The target was acid phosphatase.

Target sequence: MKLLFVCLGNICRSPAAEAVMKKVIQNHHLTEKYICDSAGTCSYHEGQQADSRMRKVGKSRGYQVDSISRPVVSSDFKNFDYIFAMDNDNYYELLDRCPEQYKQKIFKMVDFCTTIKTTEVPDPYYGGEKGFHRVIDILEDACENLIIKLEEGKLIN

Starting minibinder sequence: MSRREESPAEIRALARRHGGEFLRVHLLSLMKYVRDNGSADEEVLREFAEANAEAVRRDPDAVIGILALYDRELGRQFARVVRREAERR

Predicted structure:
């Protein structure tokens, strides 16, 4: 099963989501069943490592945020089973670009949160170090419930 | 001469013309920050100036003007940040 995490630039939030979800999958002993990737709604950072601040904060919390930025491409909607938007702008841009037959694959990441109340995974670029920690906090909550829902077959859009 | 409109799409187009896709992306990120927090303090605006240093150095008034189209007070605050950074050189 192939999971795609999407934010604006693919240097902060979606690389962190990929890293957190990979760790959750590993902890559940499901590495043979799930493949994770991430992409951006813009292409500006294509080929770049994740933001060094996100990599540093991620490492301090036990994550290897080692994805390389790439844009979302049209084949992603067919090739991935589920696509997770970090914020509302990401979500509606994905829906606008997605062929009708694949729109049910697109979810908001925060809809899987169980303890943290938030409407989006906030863009941490300008929020200082605590912004990067906040992103990971949200993603830990969401990804743990996400793997449970995936294993139960309960993703409904 | 064409008449300029202050729509969000036109603000983004101006950013792209002055600083390319990079300035446009950073402007979007800053706008989301201001939306979520109600304002941007001097430290946030300094981070924006540093991230976009080439565009600000090339034409500081254009970048200030683009921010002011979004939020007049934000433009004034950013102008102050740009002046202080120029004085430190």
């Amino acid at each position: 099963m192939k999971l795609l995490f999407v934010c604006l630039g693919n240097i902060c939030r979606s690389p962190a989501a990929e890293a957190v979800m990979k760790k959750v999958i590993q902890n559940h002993h499901l590495t043979e069943k799930y493949i994770c990737d991430s992409a951006g709604t813009c292409s500006y950072h294509e080929g770049q490592q994740a933001d060094s601040r996100m990599r540093k904060v991620g490492k301090s919390r036990g994550y290897q945020v080692d994805s390389i930025s790439r844009p979302v491409v049209s084949s992603d909607f067919k090739n991935f089973d589920y696509i997770f938007a970090m914020d509302n702008d990401n979500y509606y841009e994905l829906l606008d670009r997605c062929p009708e037959q694949y729109k049910q694959k697109i979810f908001k990441m925060v809809d899987f949160c169980t303890t943290i109340k938030t409407t989006e995974v906030p863009d941490p670029y300008y929020g200082g170090e605590k912004g990067f920690h906040r992103v990971i906090d949200i993603l830990e909550d969401a990804c743990e419930n996400l793997i449970i829902k995936l294993e139960e077959g309960k993703l409904i859009n | 001469m064409s008449r300029r409109e202050e729509s969000p799409a036109e603000i983004r187009a101006l950013a792209r013309r002055h600083g390319g896709e990079f300035l446009r992306v950073h402007l979007l990120s800053l706008m989301k920050y201001v939306r979520d927090n109600g304002s941007a303090d001097e430290e946030v605006l300094r981070e924006f100036a540093e991230a976009n240093a080439e565009a600000v150095r090339r034409d500081p008034d254009a970048v200030i003007g683009i921010l002011a189209l979004y939020d007049r007070e934000l433009g004034r605050q950013f102008a102050r940040v740009v002046r202080r950074e120029a004085e430190r050189r």

All structures and effects on binding were predicted by computation rather than measured.

The first candidate carried E21A, in helix 2 of the binder. The starting design, which served as the template, had no reliable placement on the target, so the partners of Glu21 were unknown. Bearing this substitution, the binder was predicted to bind less strongly. Its placement remained uncertain, leaving no contacts to explain the loss.

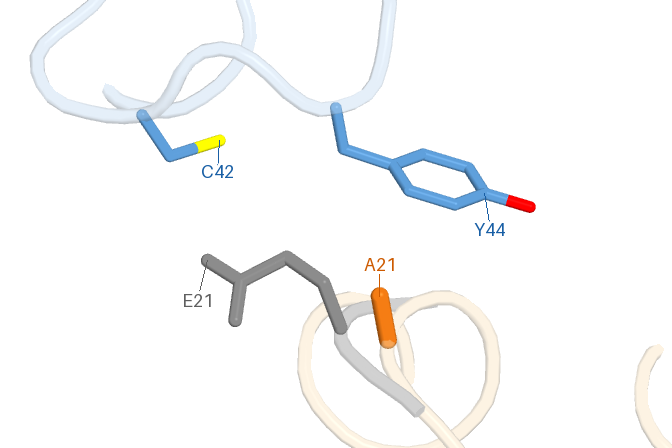
E21A beside target Cys42 and Tyr44, with the old side chain gray, the new one orange and target residues blue. These views use one predicted model apiece and draw its polar contacts as dashes; some don't hold up in repeat predictions, and the text doesn't count them.

Y33E exchanged a helix 2 tyrosine, also without known partners, for an acid. Against the template, the variant was expected to bind more weakly. It too could not be placed reliably, so the cause stayed open.

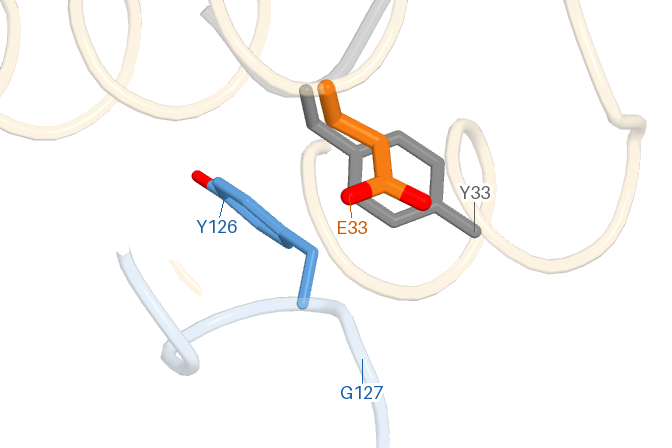
Y33E beside target Tyr126 and Gly127.

A51D put a carboxylate on helix 3, replacing an alanine whose contacts were undefined. The variant gained predicted affinity and became the template. The binder now took a defined position, with its Asp51 hydrogen-bonded to target Tyr126. That bond plausibly helped anchor the helix.

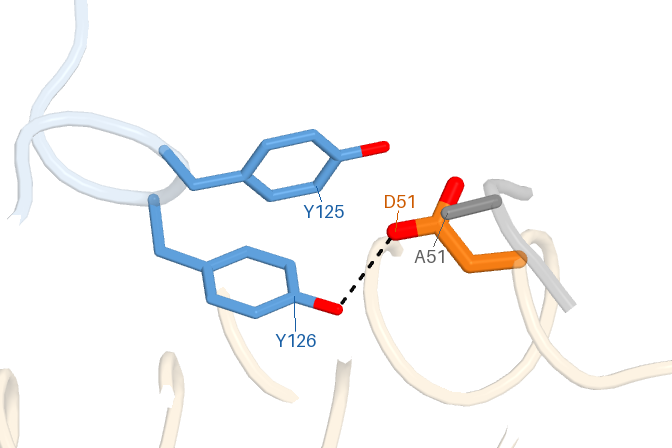
A51D beside target Tyr125 and Tyr126.

D51L swapped this aspartate, the partner of target Tyr126, for a nonpolar residue of similar shape. With leucine, the binder was predicted to bind far less strongly. The defined placement was lost, suggesting that the site needed a hydrogen-bonding group more than bulk.

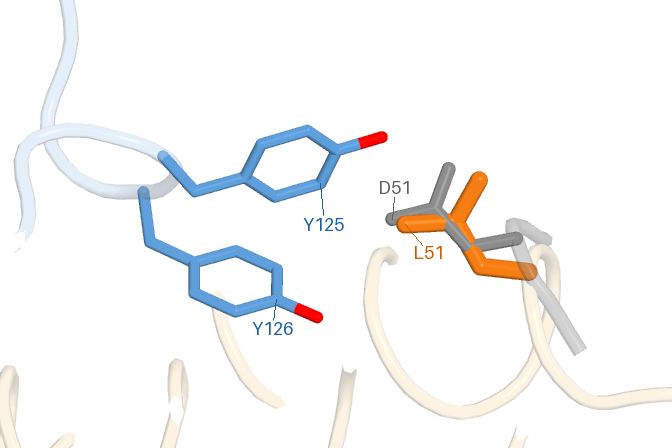
D51L beside target Tyr125 and Tyr126.

S29A removed the hydroxyl from a helix 2 serine that hydrogen-bonded to target Asp123 and lay against Tyr126. Modelled binding was weaker than the template's. The binder's position again became uncertain, perhaps because alanine could not supply the bond to the target's aspartate.

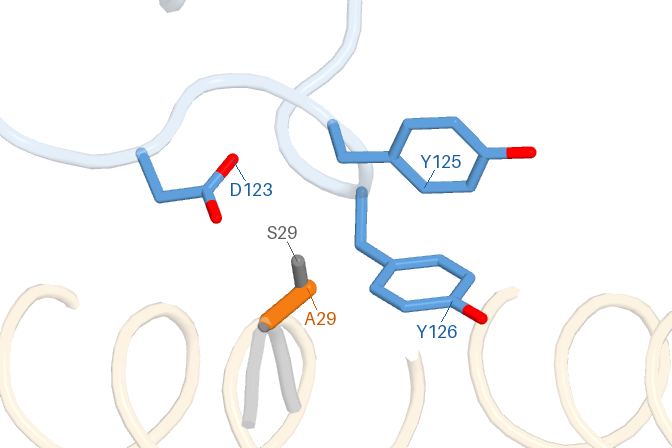
S29A beside target Asp123, Tyr125 and Tyr126.

F22A trimmed a helix 2 phenylalanine that rested on target Tyr44. The variant gained a great deal of predicted affinity, and the template now carried F22A+A51D. Binder Ala22 still touched target Tyr44, binder Val25 joined it there, and binder Lys32 reached target Asp89. The bulky ring had probably kept the helix from settling against the target.

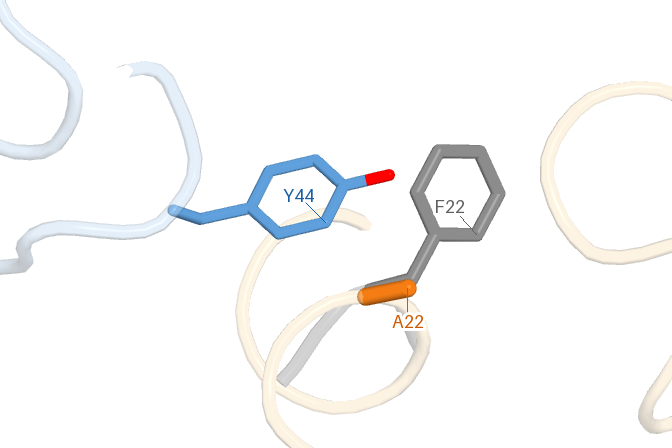
F22A beside target Tyr44.

H26M+S29Y changed two helix 2 residues: His26, which touched target Tyr44 and Tyr125, and Ser29, which bonded to target Asp123 and touched Tyr126. Bearing both substitutions, the binder was expected to bind less strongly. Its Met26 kept only target Tyr125, while its Tyr29 spread across target Leu8, Asp123, Tyr125 and Tyr126 and hydrogen-bonded to His45. Target Asp89 traded its contact with binder Lys32 for a salt bridge with binder Arg35. The new contacts apparently did not repay those lost, though this candidate could not separate the two substitutions.

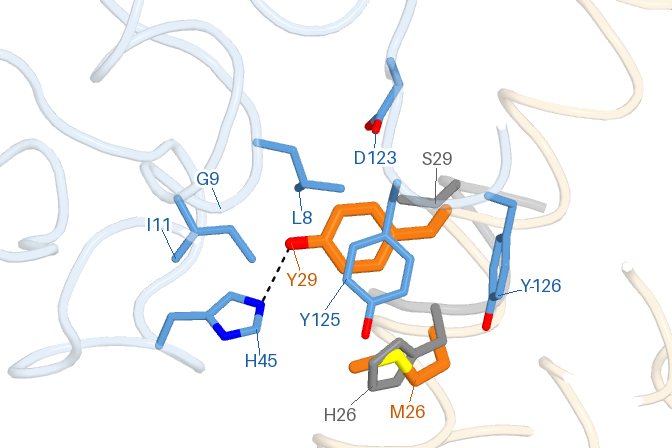
H26M+S29Y among target residues including Leu8, His45, Asp123, Tyr125 and Tyr126.

D36Y enlarged a helix 2 aspartate that only grazed target Pro122. Compared with the template, the variant bound more weakly in the prediction. Binder Tyr36 lay on target Pro122 and hydrogen-bonded to Thr118 and Arg134, and binder Arg35 paired with target Asp89. Binder Lys32 met target Leu8 but also came near Arg13, and repulsion between these positive charges may have outweighed the additions.

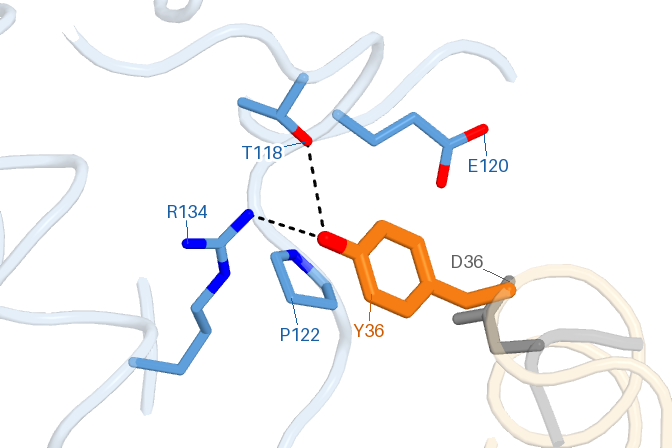
D36Y beside target Thr118, Glu120, Pro122 and Arg134.

R4S replaced an arginine in a binder loop that had no lasting contact with the target. The variant roughly kept its predicted affinity, and the template was retained. Serine found no partner either, as would be expected outside the interface.

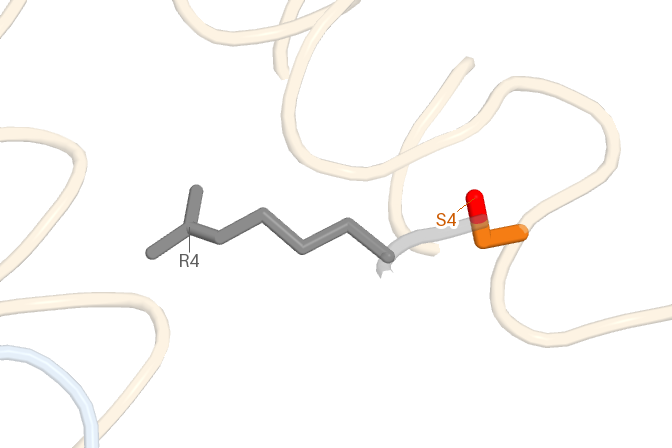
R4S, with the old binder laid onto the new pose and no target residue close enough to draw.

D51Y returned to the helix 3 aspartate, which in this template hydrogen-bonded to both Tyr125 and Tyr126 of the target. With tyrosine there, the binder was predicted to bind far less strongly. The new ring touched both target tyrosines but bonded to neither. Binder His26 gained a hydrogen bond to target Tyr126, while binder Glu47 lost its salt bridge to target Arg53. Together with the alanine and leucine variants, this pointed to a need for a compact acceptor for the tyrosine hydroxyls.

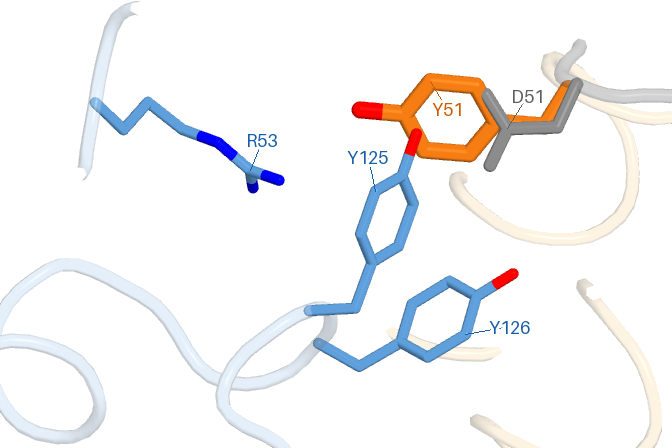
D51Y beside target Arg53, Tyr125 and Tyr126.

R17E reversed the charge of a helix 1 residue that did not consistently reach the target. Variant and template were computed to bind about equally, so the template stayed. The glutamate also went unpartnered, probably lying too far away for its charge to matter.

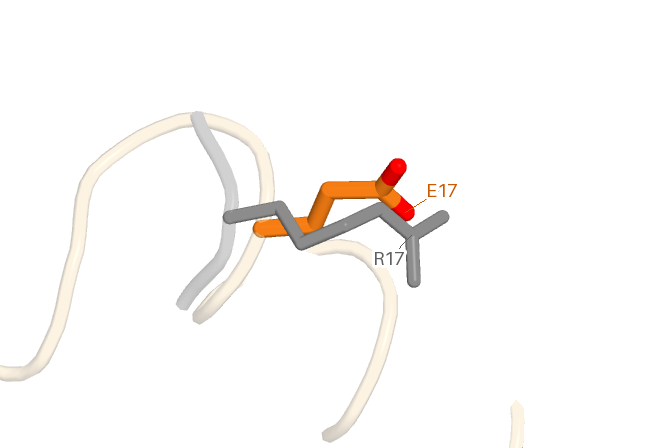
R17E, with no target residue close enough to draw.

V25E placed an acid on helix 2 where valine nestled against target Cys42 and Tyr44. The variant lost much of its predicted affinity. Binder Glu25 kept both contacts, reached target Leu8 and hydrogen-bonded to His45, and binder Glu21 now touched target Cys42. Drawing a carboxylate out of water into this largely nonpolar patch likely cost more than the hydrogen bond returned.

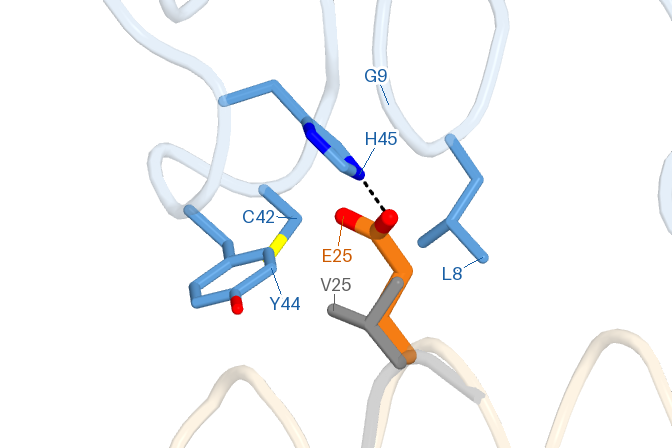
V25E beside target Leu8, Gly9, Cys42, Tyr44 and His45.

H26M next appeared alone, replacing the helix 2 histidine that lay against target Tyr44 and Tyr125. Bearing this substitution, the binder was modelled as binding far less strongly. Methionine again kept only target Tyr125, suggesting that a flat, rigid ring fitted these tyrosines better than a flexible chain. Since H26M+S29Y had lost less against the same template, binder Tyr29 may have partly compensated in that pair.

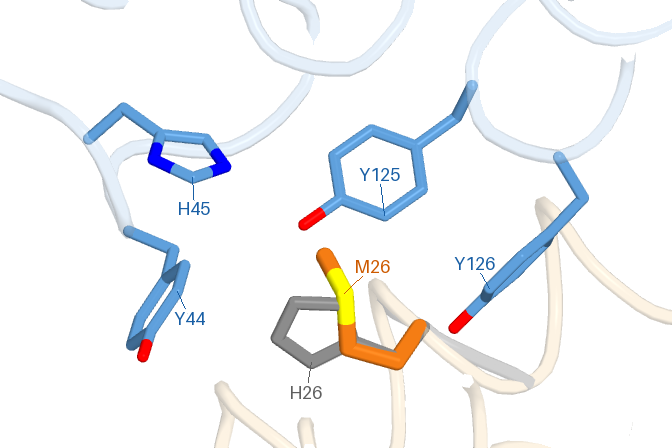
H26M beside target Tyr44, His45, Tyr125 and Tyr126.

K32S+E47A removed two charges from the binder. Lys32, on helix 2, formed salt bridges with target Asp87 and Asp89 and touched Asp123, while Glu47, on helix 3, paired with target Arg53 and touched Tyr126. The variant was predicted to bind more tightly than the template and took its place. Binder Ser32 hydrogen-bonded to the backbone of target Asp123, and binder Ala47 stayed against target Tyr126, where binder Asp51 now also rested. Binder Asp36 settled onto target Pro122 and formed a salt bridge with Arg134. Shorter side chains may have allowed a closer fit worth more than the lost salt bridges, although neither substitution could be credited alone.

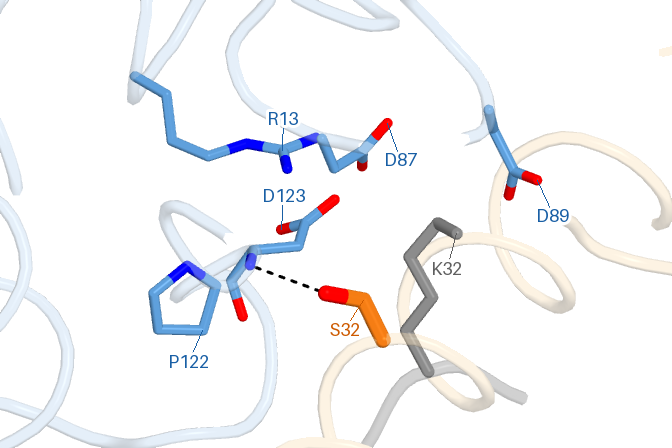
K32S beside target Arg13, Asp87, Asp89, Pro122 and Asp123.

S29V+R35E altered helix 2 at Ser29, the hydrogen-bond partner of target Asp123, and at Arg35, which formed a salt bridge with target Glu120. The variant's predicted affinity fell sharply. Binder Val29 touched target Asp123, Tyr125 and Tyr126 without a hydrogen bond, and binder Glu35 had no lasting partner. Binder Ser32 came away from target Asp123, while binder Asp36 lost target Arg134 and approached the like-charged Glu120. The polar network seemed to have unravelled, but each substitution's share was unknown.

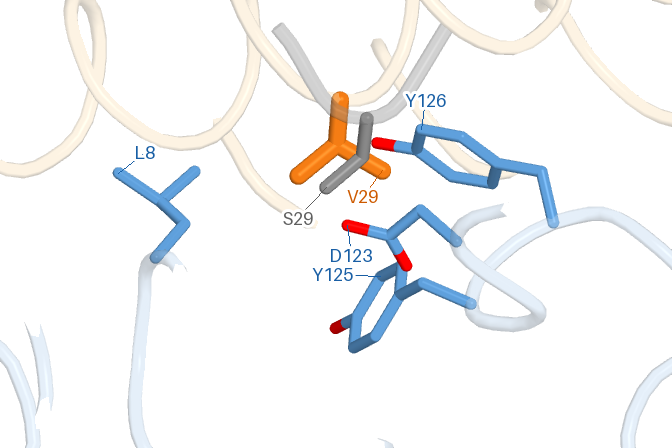
S29V beside target Leu8, Asp123, Tyr125 and Tyr126.

The best design overall carried F22A+K32S+E47A+A51D. It had a confidently modelled interface and was predicted to bind far more strongly than the start.

Final sequence: MSRREESPAEIRALARRHGGEALRVHLLSLMSYVRDNGSADEEVLRAFAEDNAEAVRRDPDAVIGILALYDRELGRQFARVVRREAERR

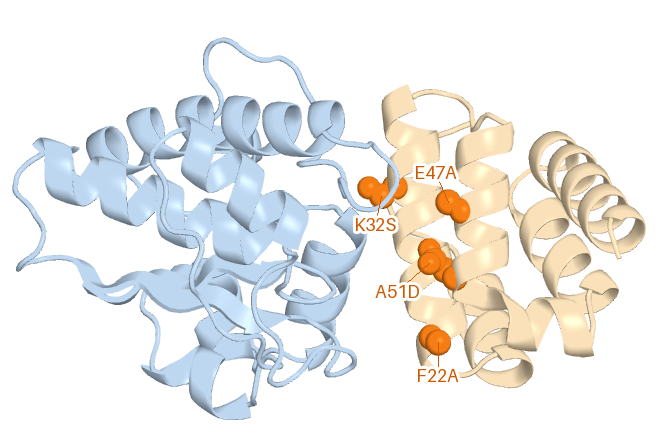
The final complex, with the target pale blue, the binder pale orange and the side chains that differ from the start as orange spheres.

The predictions favored a binder whose helices 2 and 3 surrounded target Tyr126, using Ser29, Leu30, Tyr33, Val44, Ala47, Phe48 and Asp51. Small polar side chains supplied key hydrogen bonds: aspartate at binder position 51 to that tyrosine, and serines at 29 and 32 to target Asp123. Near target Tyr44 and Tyr125, the binder did best with a small residue at 22, nonpolar valine at 25 and histidine at 26, with Glu21 retained. Binder Arg35 and Asp36 matched the opposite charges of target Glu120 and Arg134. Binder Leu28 on target Leu8, and binder Glu6 and Ser7 at target Asp89, also made contact but were never varied.

The predictions disfavored a bulky ring at binder position 22 or 36, an acid at 25 or 33, methionine at 26, and every alternative tried to Asp51. They also disfavored alanine at 29, and valine there combined with charge reversal at 35. Short side chains at 32 and 47 were preferred as a pair, while the substitutions at 4 and 17 mattered little. On this target, close fit and well-placed hydrogen bonds appeared to count for more than added contacts.